**Client:** The target is a VOC domain-containing protein from Myxococcia: MPISGYDHVALPAKNPEALIAFYKKLGMPILYEEQWRAGKLPAFAVQVGPHAKLNFHDPKLWQDAGFEARGPTAEPGCGDLCFVFDGTIEEAEALIRAAGAEIAYGPFDQPGGADAGRREGTSVYTRDPDGNLVELMTYPAVGRDSAMALLPREPKG

The starting nanobody, numbered sequentially along its chain, is: QVQLQESGGGLVQAGGSLRLSCTYSGQTSDIAVVGWFRQAPGKERETVATILMSKGGTQYADAVKGRFTISRDNAKDTVYLEMNSLKPEDTAVYYCASLLDGGRAGDYSNWGQGTQVTVSS

Here is the predicted structure of the unmutated complex.
């Protein structure tokens, strides 16, 4: 498949310092932080797994009427984001609270993107300091041995 | 702003089935989660099942998993609780309630009047 994955998405930031602190507390690396603090790059990013990032445009950039390389209706807080969490849903809840945030919704069982939307995960929701919706999803609904997922669908019921 | 009305309660034999309806009206775009709750005499109110209105995600209390199903019909502005394999322990007043967008988890702001479910042995 020529298109094989996400590389990045970009959002306008309202509170860069608070966003950086929040995502660090979730254990996510911040990219380009030194260049941003030095005023050399009007953006920073959050690393999402090995192959993707979430870009944040600094207010000086996205509020500039001459900057057109963005979603023209995007406002801070417009994000509805889901990250895969490696752990239990209880650990995800604990991480959110340790980051100083509240649980907005959940936990819920629902399909995520895995297995073309067929795999059900368990997720909880919070909000980052800009009000973006942040979902942490775990995939414990299928046995931990994914290679063994070919077994009959009614093992115990 | 948001109004909720339960219906469908009644008397049923153990092992029987019942479907409760929660019809919602008003500023329905503000509803993030609808939940079913129950309270037996002398007991604390407890969560039975919840549904995320935007994406349909569900959660159930352990005591009802596999027996109860929460669902929604957006065309009818209604959330259902299908209750199967009913037990005398399910006897309670059942309430639906809504959690509004921007509210805190567990902070259900609007409640229905309740509907009695009685399961005889």
């Amino acid at each position: 498949m020529p298109i094989s994955g996400y590389d990045h998405v970009a959002l306008p930031a309202k509170n860069p310092e608070a966003l950086i602190a929040f995502y660090k507390k979730l254990g996510m690396p911040i990219l380009y932080e030194e260049q941003w603090r030095a005023g050399k790059l009007p953006a920073f990013a959050v690393q999402v797994g090995p192959h993707a990032k979430l870009n944040f445009h600094d207010p000086k950039l996205w509020q500039d009427a001459g900057f057109e390389a963005r979603g023209p209706t995007a406002e801070p807080g417009c994000g509805d984001l889901c990250f895969v969490f490696d752990g239990t849903i209880e650990e995800a809840e604990a991480l959110i609270r340790a980051a100083g945030a509240e649980i907005a919704y959940g936990p819920f069982d629902q399909p995520g993107g895995a297995d073309a939307g067929r795999r059900e995960g368990t997720s909880v929701y919070t909000r980052d300091p800009d009000g973006n919706l942040v979902e942490l999803m775990t995939y414990p609904a299928v046995g931990r041995d994914s290679a063994m997922a070919l077994l009959p669908r009614e093992p115990k019921g | 702003q948001v109004q909720l009305q339960e219906s469908g309660g009644g008397l049923v034999q153990a092992g029987g089935s019942l479907r409760l309806s929660c019809t919602y009206s008003g500023q329905t775009s503000d509803i993030a989660v609808v939940g079913w709750f129950r309270q037996a005499p002398g007991k604390e109110r407890e969560t039975v099942a919840t549904i995320l209105m935007s994406k349909g995600g569900t959660q159930y209390a352990d005591a009802v998993k596999g027996r109860f199903t929460i669902s929604r019909d957006n065309a009818k502005d209604t959330v259902y609780l299908e209750m199967n394999s009913l037990k005398p322990e399910d006897t309670a007043v059942y309430y639906c309630a809504s959690l509004l967008d921007g509210g805190r988890a567990g902070d259900y702001s609007n409640w229905g009047q309740g509907t009695q479910v009685t399961v005889s042995s």

**Consultant:** Every structure and every effect on binding here is a computational prediction, not a measurement.

**Client:** What does A105R do in the binder's CDR3?

**Consultant:** It is predicted to improve binding greatly, and this design becomes the baseline. Ala105 rests against target Ile103 and shares a backbone hydrogen bond with it. Arg105 keeps both contacts, adding a salt bridge to target Glu93 and hydrogen bonds to the target backbone at Ala104 and Gly106. Nearby, binder Asp101 loses its bonds to target Tyr105 and Arg127, while binder Gly103 gains one to that arginine. The long, charged side chain probably anchors the loop well enough to offset lying near the target's positive Arg97.

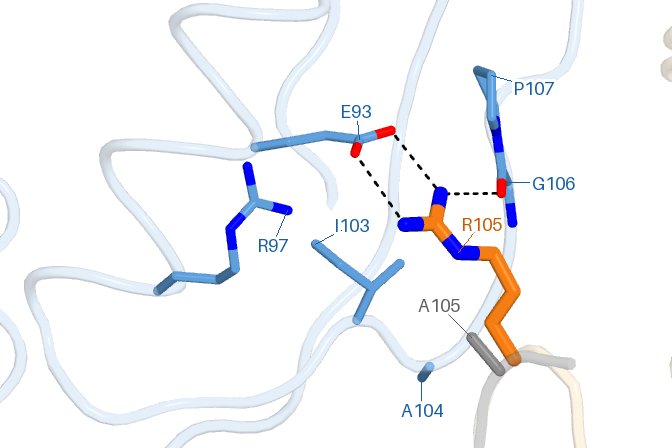
A105R is shown near target Glu93, Arg97, Ile103 and Gly106, with the old side chain gray, the new one orange and target residues blue. Only one of the repeated predictions is pictured each time, with dashes for its possible hydrogen bonds; the text goes by what most predictions agree on, which may be fewer bonds.

**Client:** What about R105S at the same position?

**Consultant:** Affinity is expected to fall, so Arg105 stays. Serine cannot reach target Glu93 and only grazes the backbone stretch that arginine holds. Binder Asp101 recovers its earlier bonds, but apparently that does not compensate.

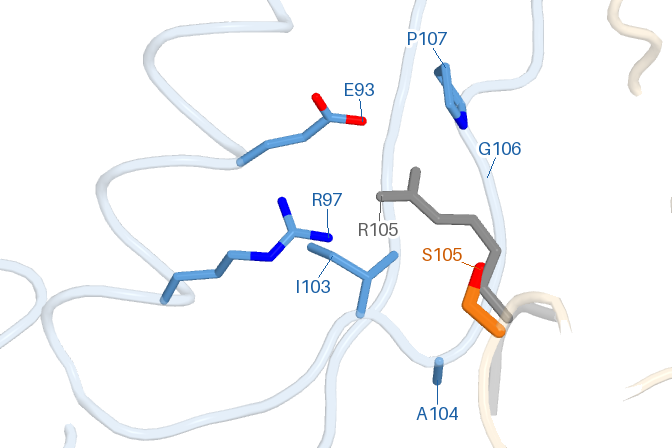
R105S is shown with target Glu93, Ile103, Ala104 and Gly106.

**Client:** How does G102M fare, also in CDR3?

**Consultant:** It is predicted to be severely damaging and is dropped. Gly102 makes only light contact with target Tyr105 and Arg127, and the methionine design has no reliable bound arrangement to inspect. The loop may need glycine's small size or flexibility here.

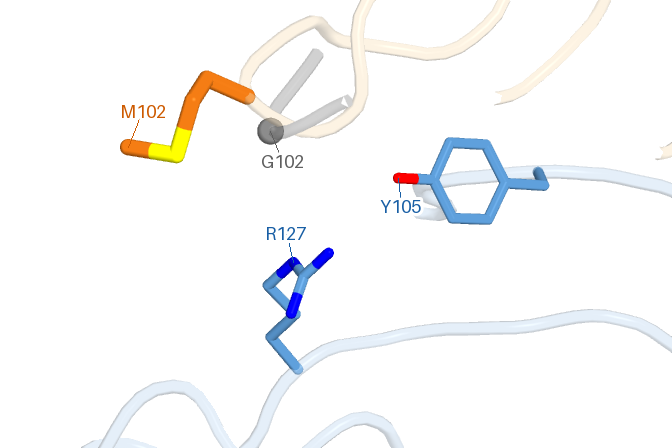
G102M is shown beside target Tyr105 and Arg127.

**Client:** And T58W, in CDR2?

**Consultant:** This substitution is predicted to impair binding, so the baseline stands. Tryptophan keeps threonine's backbone hydrogen bond with target Asp109 and lies against target Asp109, Gln110, Pro111 and Glu120. However, binder Lys55 loses a hydrogen bond to target Tyr125 and switches its salt bridge from target Glu135 to Asp80. The bulky ring may gain its contacts at the cost of shifting the loop.

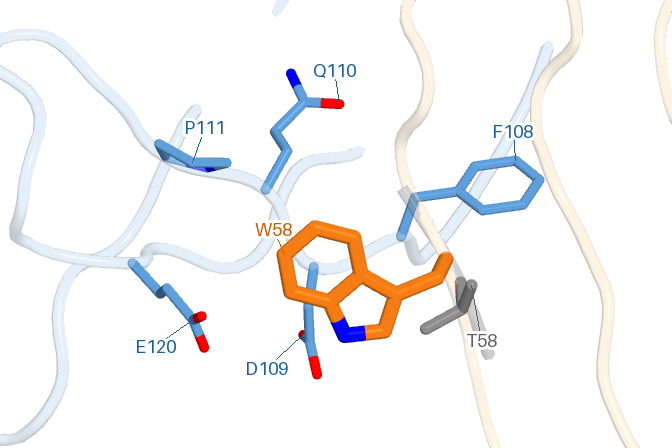
T58W is shown with target Asp109, Gln110, Pro111 and Glu120.

**Client:** What happens with R104I in CDR3?

**Consultant:** It is expected to enhance affinity and joins the baseline. Arg104 both touches target Glu102 and forms a salt bridge with it, whereas Ile104 keeps only the nonpolar contact. The salt bridge therefore seems dispensable, though the contacts do not explain the gain.

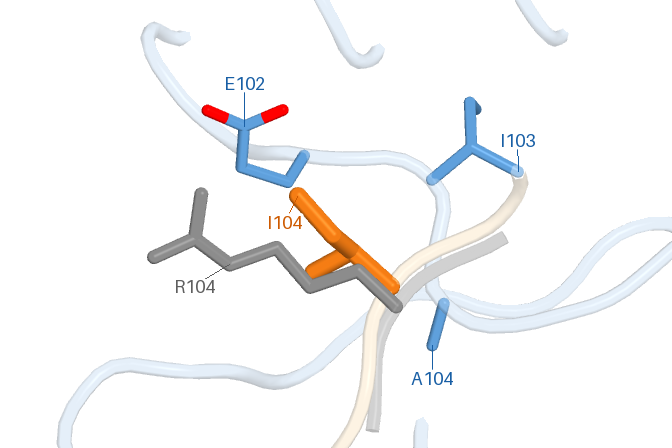
R104I is shown beside target Glu102, Ile103 and Ala104.

**Client:** And isoleucine next door, R105I?

**Consultant:** A large loss of affinity is predicted, and Arg105 is retained. This design cannot be placed on the target with confidence. Isoleucine has no charge to offer target Glu93, and its branched shape may disturb the backbone pairing with target Ile103.

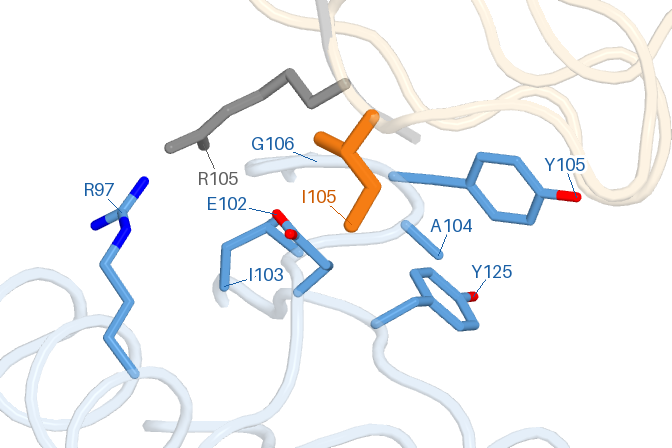
R105I is laid onto the earlier design's pose, near target Arg97, Ile103 and Ala104.

**Client:** What does G103D do in that loop?

**Consultant:** It is predicted to impair binding severely, leaving the baseline unchanged. Binder Gly103 hydrogen-bonds through its backbone to target Arg127. An aspartate might seem a natural partner for that arginine, but no dependable complex emerges. Possibly the turn needs a backbone shape that glycine adopts more easily.

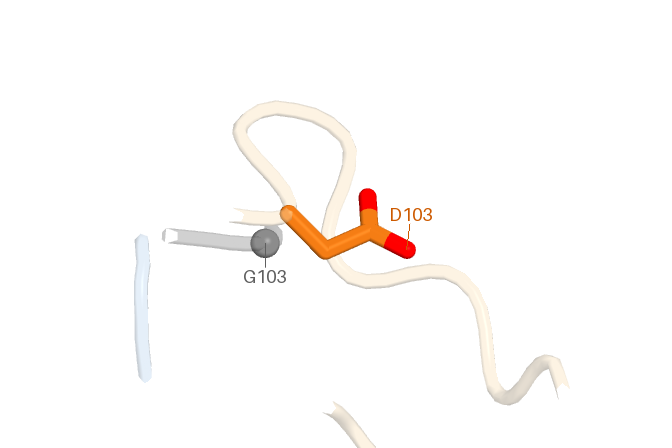
G103D is laid onto the earlier design's pose, with no target residue near enough to draw.

**Client:** How about G57S in CDR2?

**Consultant:** Affinity is expected to drop sharply, so glycine stays. Gly57 skims target Phe108, Asp109 and Gln110, right beside the backbone bond made by binder Thr58. The serine design's placement is uncertain, but even a small side chain may crowd or reshape this stretch.

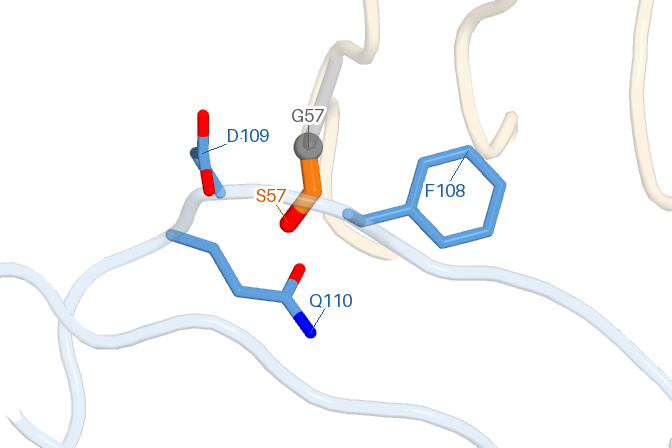
G57S is laid onto the earlier design's pose, beside target Phe108, Asp109 and Gln110.

**Client:** What of L52Q, in the same loop?

**Consultant:** It is predicted to be highly damaging and is not kept. Leu52 sits against the aromatic rings of target Phe108 and Tyr125. Glutamine is similar in size but polar, so it probably suits that hydrophobic patch poorly, although there is no trustworthy pose to confirm this.

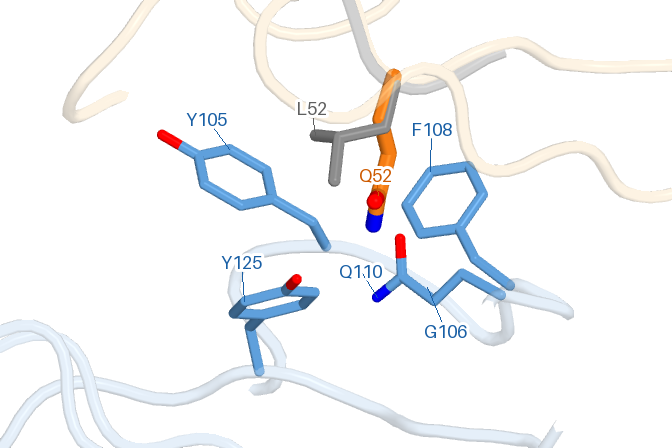
L52Q is laid onto the earlier design's pose, near target Tyr105, Phe108 and Tyr125.

**Client:** And an aromatic residue in CDR2, with G57Y?

**Consultant:** That is expected to reduce affinity greatly, and Gly57 remains. Glycine's light contact with the target strand around Asp109 gives way to an unresolved binding mode. With both serine and tyrosine faring badly, the likely problem is having a side chain here at all.

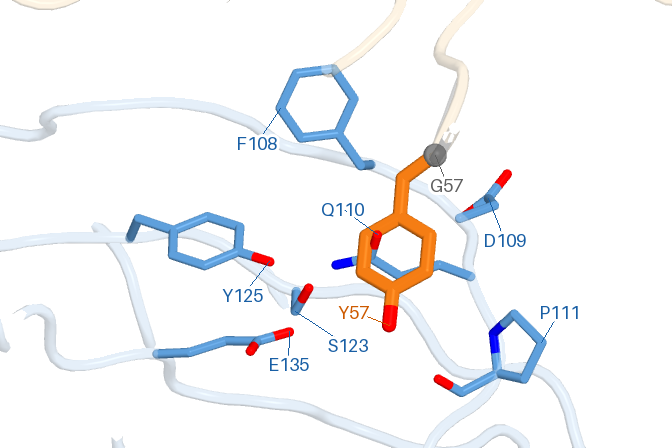
G57Y is laid onto the earlier design's pose, among target Phe108, Gln110, Tyr125 and Glu135.

**Client:** What is the prediction for R105F in CDR3?

**Consultant:** Binding is predicted to suffer heavily, so the baseline holds. Phenylalanine is large but cannot reproduce arginine's salt bridge to target Glu93 or its side-chain hydrogen bond to target Gly106. No convincing complex results, which suggests that bulk alone is insufficient.

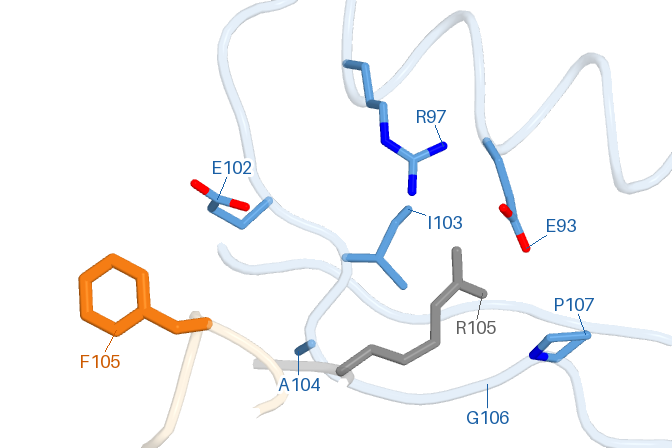
R105F is laid onto the earlier design's pose, near target Glu93, Arg97, Ile103 and Gly106.

**Client:** How does T58Y do in CDR2?

**Consultant:** It is predicted to improve binding and is carried into the baseline. Tyr58 preserves the backbone bond with target Asp109 and nestles against target Asp109, Glu120, Pro152 and Arg153. It also hydrogen-bonds to Glu120 and the backbone of Pro152. Tryptophan makes neither of those added bonds, so a slimmer ring tipped with a hydroxyl plausibly fits this partly polar surface better.

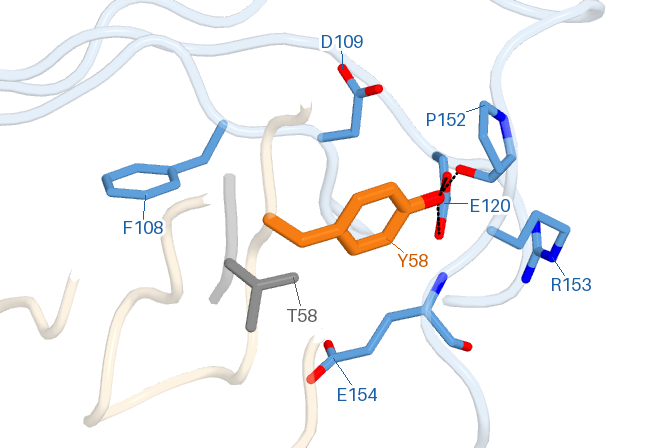
T58Y is shown with target Asp109, Glu120, Pro152 and Arg153.

**Client:** What follows from L99A in CDR3?

**Consultant:** Reduced affinity is expected, so Leu99 stays. Leucine presses against target Tyr105, whereas alanine makes no consistent target contact. Binder Val33 also loses touch with that ring. Binder Leu52 and Asp101 pick up contacts with it, but these apparently cannot replace the lost hydrophobic cover.

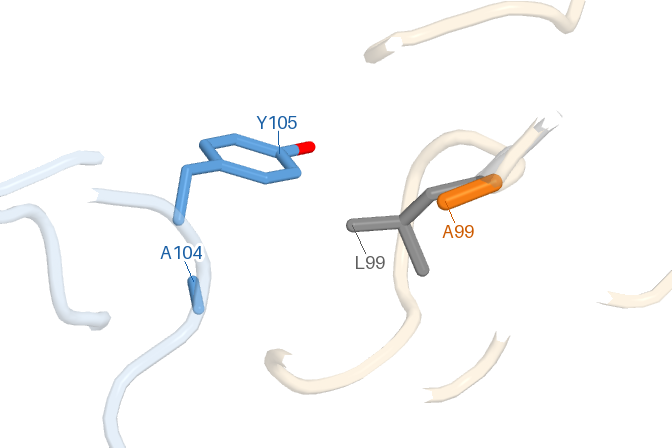
L99A is shown beside target Ala104 and Tyr105.

**Client:** And its neighbor, L100N?

**Consultant:** It is predicted to be tolerated, with no clear change, and the baseline keeps leucine. Either side chain merely brushes target Tyr105, which may be why polarity matters little here. Binder Asp101 gains a hydrogen bond to that tyrosine without evident benefit.

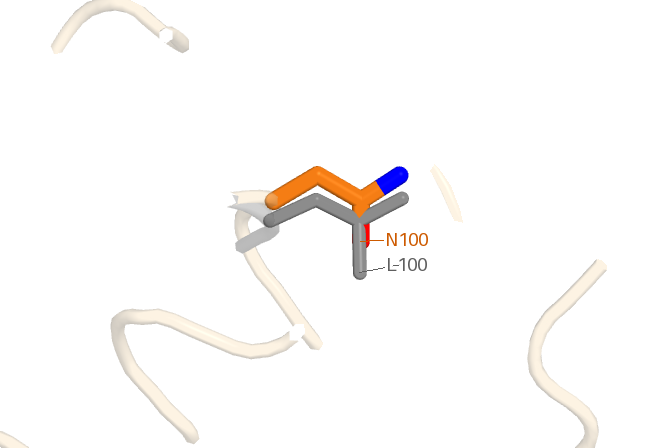
L100N is shown with no target residue near enough to draw.

**Client:** What about I104N, further along CDR3?

**Consultant:** Predicted binding is about the same, so Ile104 remains. Asparagine keeps the contact with target Glu102 and adds hydrogen bonds to it and to target Arg127. Those bonds may only repay the cost of taking polar groups out of water. Both uncharged residues appear to suit this position better than arginine.

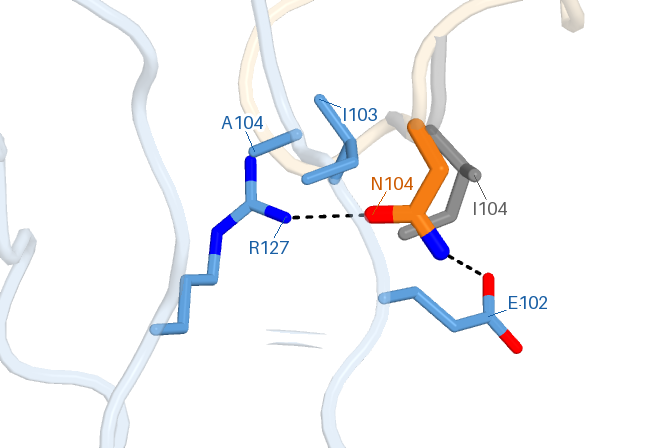
I104N is shown with target Glu102, Ile103, Ala104 and Arg127.

**Client:** And T50N in CDR2?

**Consultant:** It is expected to leave affinity essentially unchanged and is not adopted. Threonine and asparagine both lie at the fringe of target Phe108, with little contact to gain or lose.

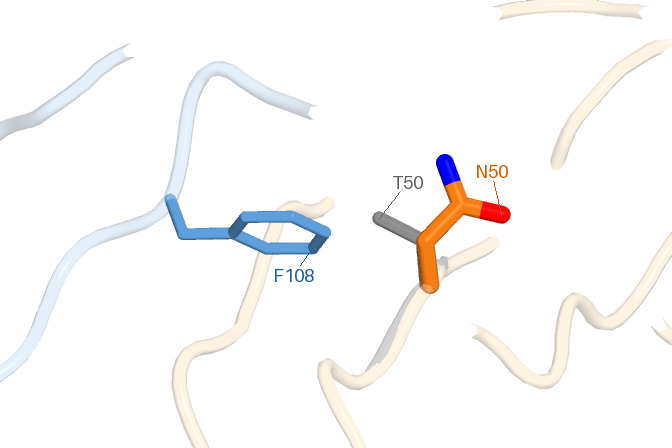
T50N is shown beside target Phe108.

**Client:** Which design is best overall?

**Consultant:** The one carrying T58Y/R104I/A105R. It is predicted to bind far better than the starting nanobody, although confidence in its modelled interface is only moderate. Its sequence is: QVQLQESGGGLVQAGGSLRLSCTYSGQTSDIAVVGWFRQAPGKERETVATILMSKGGYQYADAVKGRFTISRDNAKDTVYLEMNSLKPEDTAVYYCASLLDGGIRGDYSNWGQGTQVTVSS

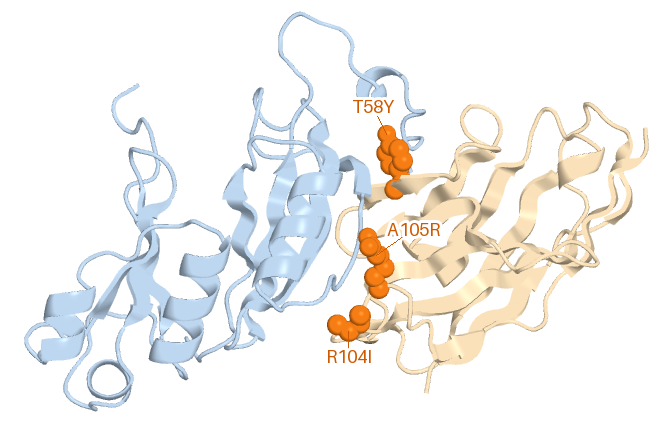
The whole final complex is shown with the target pale blue, the binder pale orange and the T58Y/R104I/A105R side chains as orange spheres.

**Client:** So what does this target want from a binder?

**Consultant:** The predictions favor a hydrophobic center with two anchors. In the center, binder Ala32, Val33, Leu52 and Leu99 cover the target's aromatic Tyr105, Phe108 and Tyr125. One anchor is arginine at binder position 105, reaching target Glu93 and the backbone around Ile103. The other is tyrosine at binder position 58, pairing with the backbone of target Asp109 and hydrogen-bonding to target Glu120 and Pro152.

Elsewhere on the binder, they favor glycine at positions 57, 102 and 103, and an uncharged residue such as isoleucine or asparagine at 104. The peripheral positions 50 and 100 each accept asparagine. They argue against making Leu52 polar, shortening Leu99, putting tryptophan at 58, or exchanging Arg105 for a small or hydrophobic residue.